Q: The target is a DUF1048 domain-containing protein: MKLYKLFGVTENWREEKKEYKAYLKRVDAMPDDYKFVFKEIQDYMWTFSDFTGQKILEALSDLLDMFEEGAANNVDVFTLTGDDVGEFADGIVREVASTWIEDRKSKMNKKIKKFREKQK

The starting binder is a nanobody: QWQLVESGGGLVQAGGSLRLSCTASGFDISDASMAWYRQTAGNEREWVAFIFRSSNKVYAKSVKGRFTISRDNAKNTVYLQMNSLKPEDTAVYYCATFRRSRSTGGGYFYWGQGTPVTVSS

Backbone model:
């Protein structure tokens, strides 16, 4: 399920705030090595949020799920990400960007199709 | 008995293709993140591709554009389509899962047995 539940300014804002606070608690509860690496990846990914904000949130939620499971099983965080954490984080960002571009193209094409159908 | 079984490895010429399969039994992959790793002789395992519970994917730089991870939840199977294979792709390929178990109070990280891939010149 997506982080968003209802559409409405006041109610939607409260739900998002609650979900954000829960997210912060989950991050802070991880062991120090997992928490550090997660925060570095999070900071890197947020530099791209101006265009991909919702998709970045989805990717961070995916990453947090993975990190929590790895930490719970005492897996070394660098076994999950590899030694080049920057390359791992960059791979995530590029996937998000590709998905965002395809979504934007699809929206434009639907509007163009509607426009062409109304021409006559 | 939770089990991951990799298959589809073999000998292939450079430029060729293989599709690896990883079938899970004893648990449902739809609630797990799945990964492929690989290991060459004398080296540590390295990640190749991840598919998250949301179906978002990430690839190592060395395989991006050539490899595709996917899953079929109905068959409880994860795939790695490997195209444009190079001799440096020669390795034992491992499927891995990250799934939390509430009955044990923790989660698990689990490897399959591995499937060898040899890419000849």
């Amino acid at each position: 399920m997506k982080l968003y539940k209802l559409f409405g300014v006041t109610e939607n804002w409260r739900e998002e705030k609650k979900e954000y606070k829960a997210y912060l608690k989950r991050v802070d509860a991880m062991p120090d090595d997992y928490k550090f690496v997660f925060k570095e990846i999070q900071d890197y990914m947020w530099t791209f949020s101006d265009f991909t904000g919702q998709k970045i949130l989805e990717a961070l939620s995916d990453l947090l799920d993975m990190f929590e499971e790895g930490a719970a099983n005492n897996v070394d965080v660098f076994t999950l990400t590899g030694d080049d954490v920057g390359e791992f984080a960059d791979g995530i960002v590029r996937e998000v960007a590709s998905t965002w571009i395809e979504d934007r193209k699809s929206k434009m094409n639907k509007k163009i199709k509607k426009f062409r159908e109304k021409q006559k | 008995q939770w089990q991951l079984v990799e298959s589809g490895g073999g000998l292939v010429q450079a430029g060729g293709s293989l599709r690896l399969s990883c079938t899970a039994s004893g648990f449902d992959i739809s609630d797990a993140s799945m990964a492929w790793y690989r290991q060459t002789a004398g080296n540590e395992r390295e990640w190749v591709a991840f598919i998250f519970r949301s179906s978002n994917k990430v690839y190592a730089k060395s395989v991006k554009g050539r490899f595709t991870i996917s899953r079929d939840n109905a068959k409880n199977t994860v795939y790695l389509q490997m195209n444009s294979l190079k001799p440096e792709d020669t390795a034992v390929y491992y499927c891995a899962t990250f799934r939390r178990s509430r009955s044990t109070g923790g989660g698990y990280f689990y490897w399959g047995q591995g499937t060898p891939v040899t890419v000849s010149s």

Where do they meet?

A: On a mostly helical target surface, where acidic D62, D65 and E69 accompany hydrophobic M66, L80, F88 and I92. The binder uses CDR2, CDR3 and framework residue W47. Numbering is sequential along each chain. All structures and outcomes here are predicted, with no measurements behind them.

Q: Does the N56K variant gain or lose affinity?

A: Neither; predicted affinity is conserved. In CDR2, N56 only grazes target A59. Lysine forms a salt bridge with target E58 and rests against A59, E95 and V96, without evident benefit. The start remains the parent, our best design so far.

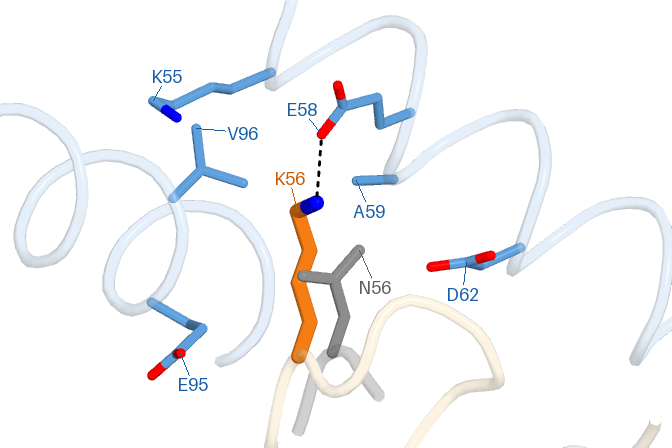
N56K near target E58, A59, E95 and V96, with the old side chain gray, the new one orange and target residues blue. Here and below, any dashes link polar atoms that lie close in one sampled model; only those that persist from model to model count as bonds in the text.

Q: Does N56Y help or harm binding?

A: It is predicted to help, and becomes the parent. Tyrosine hydrogen-bonds to target E58 and lies against A59, E95, V96 and T99. Its broad ring probably covers this patch better than asparagine or flexible lysine.

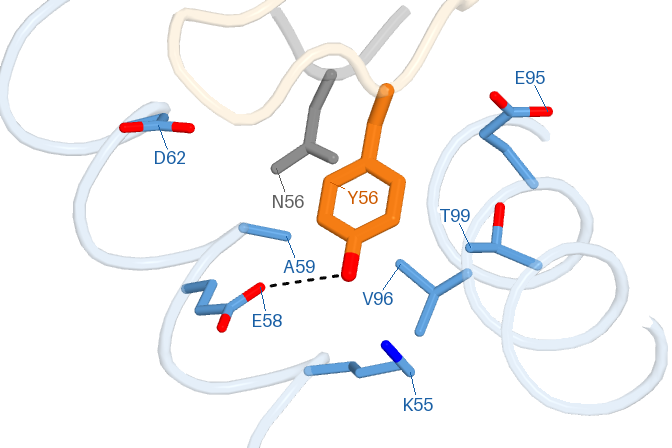
N56Y beside target E58, A59, E95, V96 and T99.

Q: Does G107L outperform the parent?

A: No, it is predicted to underperform. The CDR3 glycine brushes target E69, whereas leucine finds no stable contact, and binder Y108 loses its backbone hydrogen bond to E69. Glycine may permit a loop shape that leucine disfavors.

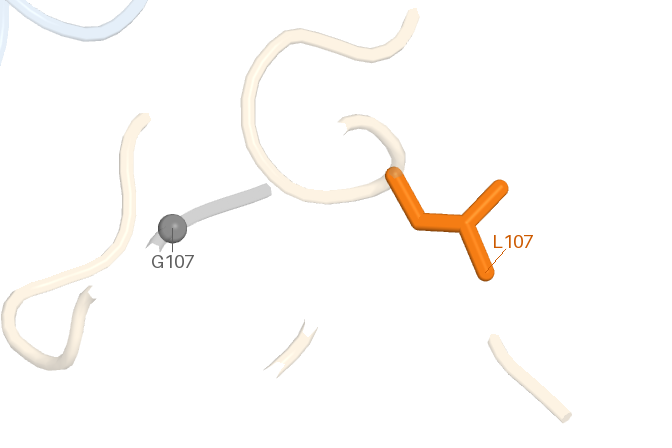
G107L, with the old binder overlaid on the new pose and no target residue near enough to draw.

Q: Is R100Y/F109Y a gain-of-affinity pair?

A: No, it reduces predicted affinity. In CDR3, Y100 removes a like-charge encounter with target R26 but gives up the salt bridge to E68. Binder Y109 keeps target E69 and N73 but loses V75. Binder F98 also leaves target M66 and L80. Either mutation could be responsible.

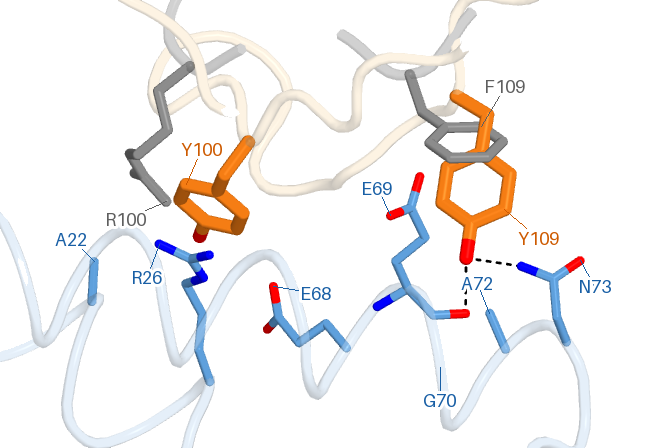
R100Y/F109Y near target R26, E68, E69 and N73, with the old binder overlaid on the new pose.

Q: How would you sort R99D/G107K: stronger, weaker or no change?

A: No predicted change, so the parent stays. Both original residues skim target E69. Binder D99 makes no lasting contact, while K107 forms a salt bridge with target E68. The pose shifts, bringing binder F52 against target L63 but parting binder W47 from target F88, so gains and losses may cancel.

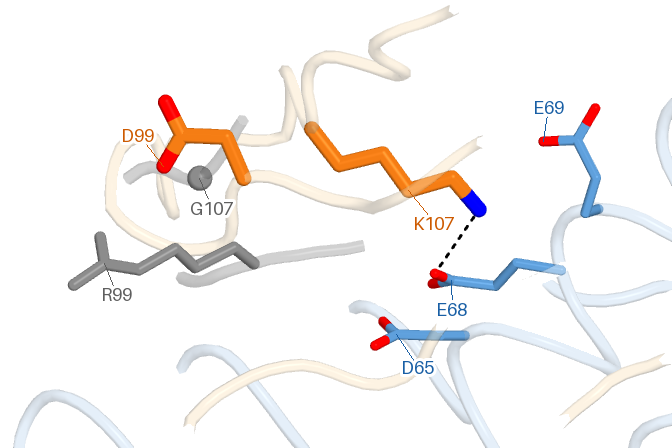
R99D/G107K near target D65, E68 and E69, with the old binder overlaid on the new pose.

Q: Is R53D/S54Y likely to be harmful?

A: Yes, predicted binding is far worse. In the parent's CDR2, R53 forms salt bridges with target D62 and D65, and binder S54 hydrogen-bonds to D62. The variant cannot be placed reliably, so disruption of this network is only a plausible explanation.

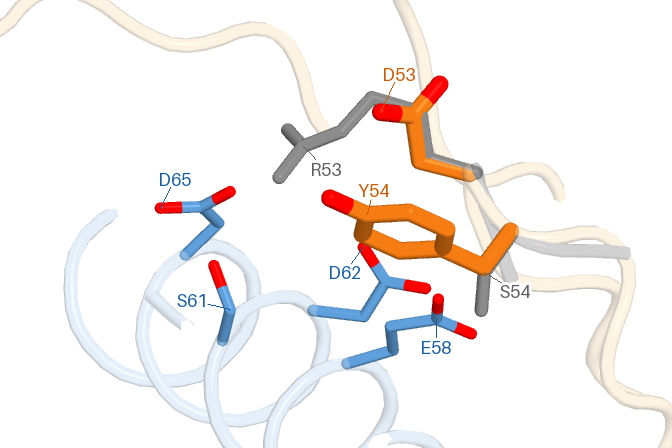
R53D/S54Y beside target E58, S61, D62 and D65.

Q: Does F52W/G107R gain or lose affinity?

A: It loses predicted affinity. Binder F52 sits among target A59, D62, M66 and I92, where tryptophan might be too large. With an uncertain pose and G107 also replaced, the cause stays open.

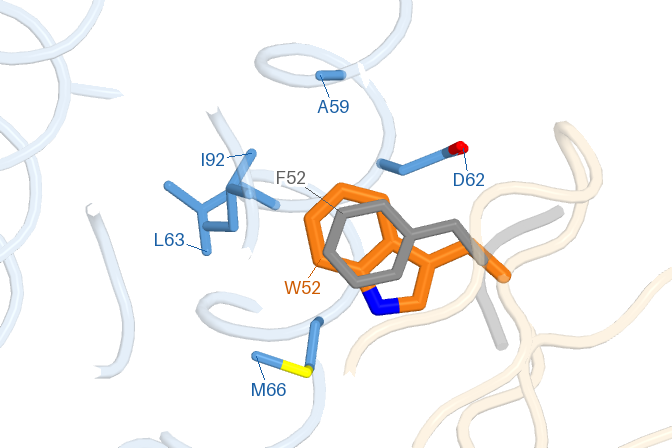
F52W among target A59, D62, L63, M66 and I92.

Q: Plainly, does K57R/V58M help or harm?

A: It harms predicted binding. Binder position 57 bonds to target E95 through its backbone with either side chain. At binder position 58, methionine keeps target I92 and trades G91 for F88. Compact valine may fit better, though these contacts do not settle it.

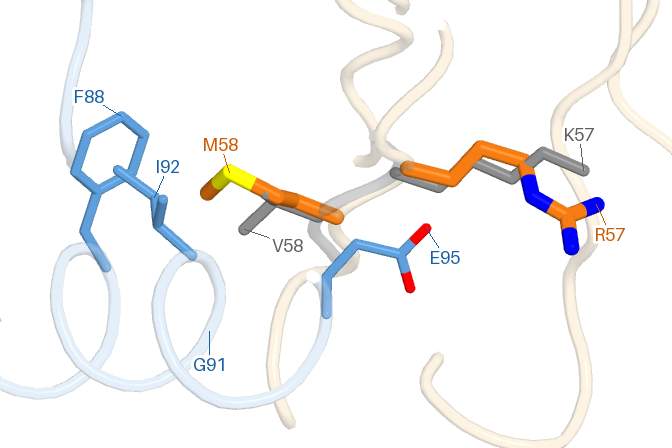
K57R/V58M beside target F88, G91, I92 and E95.

Q: Does S33T/R99F outperform the parent?

A: Yes, in the predictions, and both mutations carry forward. In CDR1, T33 touches target M66 less than serine does, while binder F99, like arginine, only grazes target E69. Binder F52 loses target A59, and binder R53 loses its salt bridge to target D62. The contacts do not explain the gain.

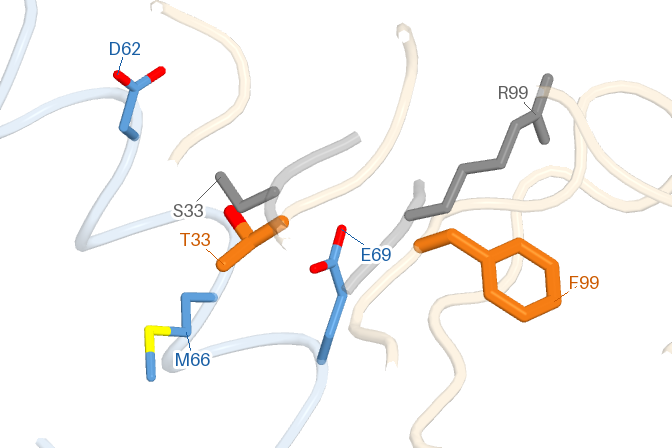
S33T/R99F near target D62, M66 and E69.

Q: Is F52Y a gain-of-affinity mutation?

A: No, predicted affinity falls sharply. Both rings lie against target D62 and I92, and binder R53 even regains its bridge to D62, so the contacts offer no reason. One possibility is that the added hydroxyl is costly to bury.

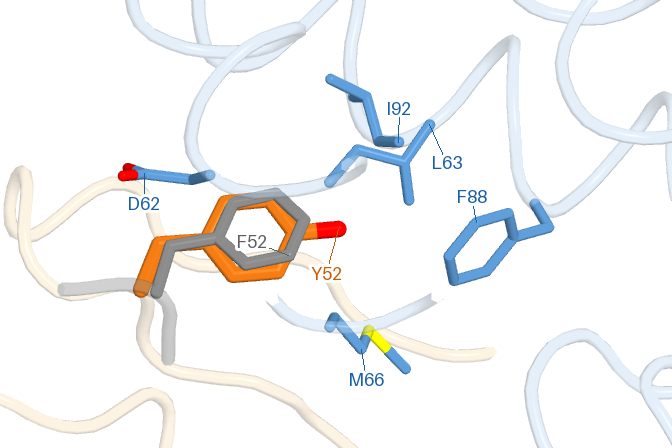
F52Y among target D62, L63, M66, F88 and I92.

Q: Is F50W/R53E stronger, weaker or unchanged?

A: Stronger, by prediction, and it becomes the parent. Binder W50 keeps target M66, exchanges F88 for L80 and hydrogen-bonds to the L80 backbone, which a phenylalanine ring cannot do. Binder E53 loses the salt bridge to target D65 and puts negative charge near D62 and D65. Elsewhere, binder K64 pairs with target E87, and binder R100 gains a backbone bond to target D65 while losing its bridge to E68. Tryptophan looks the more favorable change chemically, but neither mutation is tested alone.

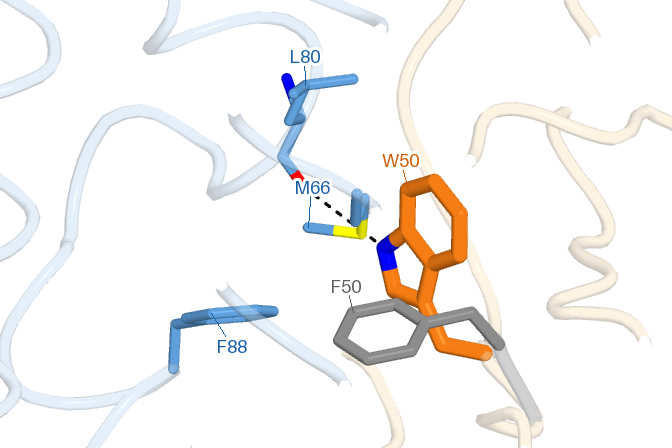
F50W beside target M66, L80 and F88.

Q: Is G107L likely to be harmful on this parent?

A: Yes, it is predicted to harm binding. Unlike glycine, leucine now rests against target E69, A72 and N73, with a backbone bond to N73. However, binder R100 loses its bonds to target D65 and E69, and binder R102 its salt bridge to target D62. Those losses probably outweigh the new contacts.

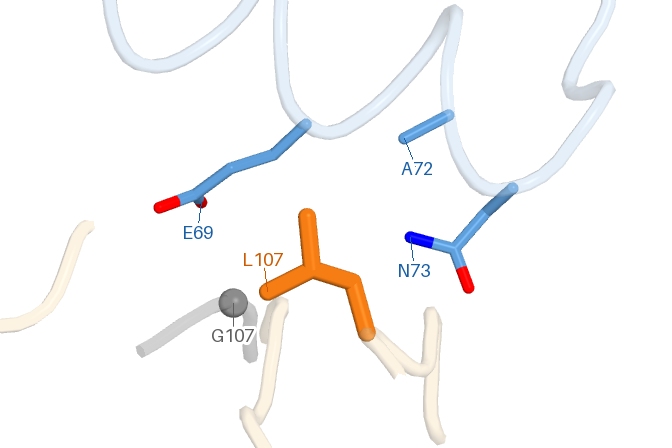
G107L beside target E69, A72 and N73.

Q: Does W50D/S54K gain or lose affinity?

A: It loses a great deal of predicted affinity. Binder D50 hardly reaches target M66 and L80, giving up tryptophan's packing and hydrogen bond and placing charge by a hydrophobic patch. Binder K54 keeps the backbone bond to target D62 but loses serine's side-chain bond. Both mutations may contribute.

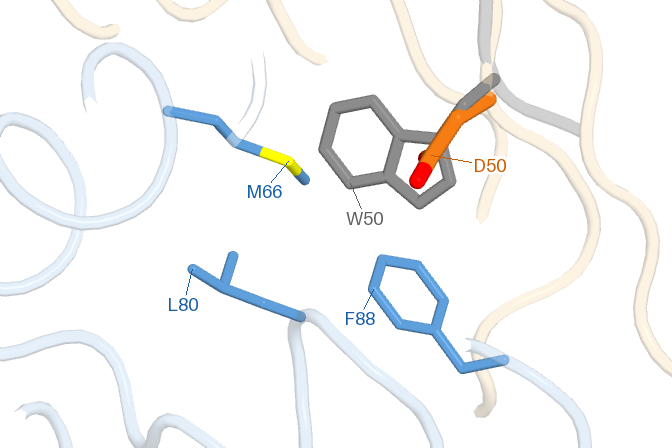
W50D near target M66, L80 and F88.

Q: Does F99M/Y108L help or harm?

A: It harms modelled binding. Both CDR3 positions make only glancing contact before and after. Yet binder R100 and R102 lose bonds to target D62, D65 and E69, suggesting that one or both aromatic residues support the loop's shape.

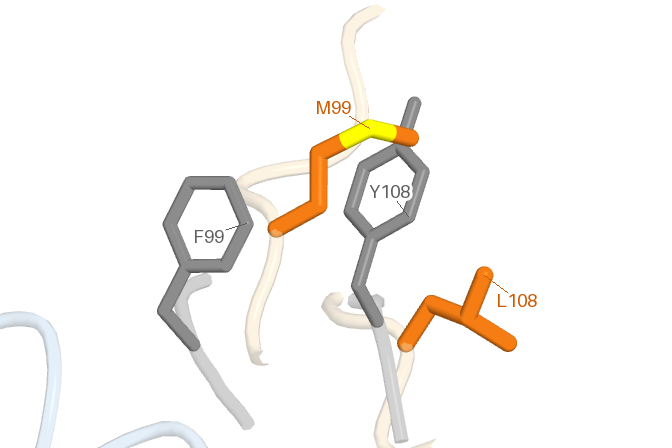
F99M/Y108L, with the old binder overlaid on the new pose and no target residue near enough to draw.

Q: Does G107R alone outperform the parent?

A: No, it is predicted to underperform. Where glycine merely brushes target E69, arginine forms salt bridges with E68 and E69, but also approaches the target's positive R26. Binder R100 loses its bonds to target D65 and E69, so the new arginine may displace a more useful one.

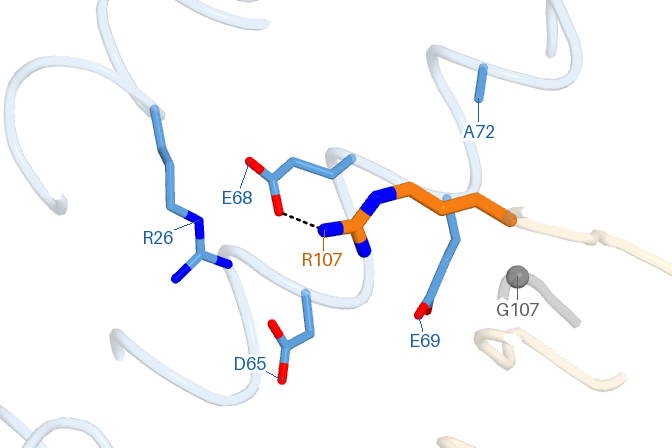
G107R near target R26, E68, E69 and A72.

Q: Which design is best overall?

A: The one carrying S33T/F50W/R53E/N56Y/R99F, predicted to bind far better than the start, with a confidently modelled interface: QWQLVESGGGLVQAGGSLRLSCTASGFDISDATMAWYRQTAGNEREWVAWIFESSYKVYAKSVKGRFTISRDNAKNTVYLQMNSLKPEDTAVYYCATFFRSRSTGGGYFYWGQGTPVTVSS

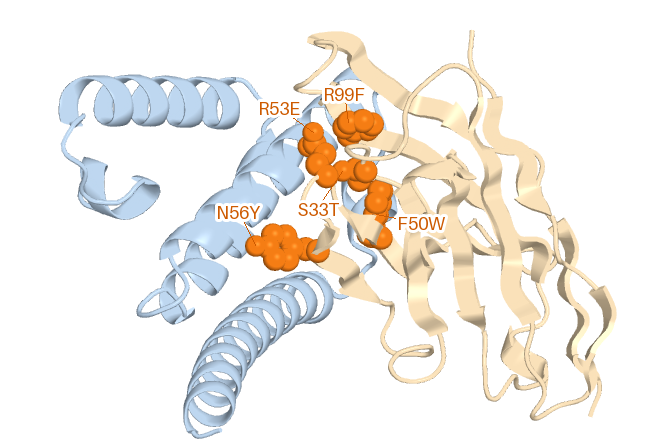
The final complex, with the target pale blue, the binder pale orange and side chains that differ from the start as orange spheres.

Q: What does this target want from a binder?

A: The predictions favor aromatic residues over its hydrophobic surface: binder W47 on target T81 and F88, binder W50 on target M66 and L80, binder F52 on target L63, M66 and F88, and binder Y56 across target A59, V96 and T99. They also favor polar partners for target D62, D65 and E69, supplied by binder S54, R100 and R102. Charge matching alone is a poor guide, since the best design carries E53 beside two target aspartates.

In the binder, the predictions disfavor tyrosine at 52 and leucine or arginine in place of G107, with less certain evidence from paired mutations against aspartate at 50 and large residues at 54. New CDR3 contacts appear unhelpful when they cost R100 its hold on the target.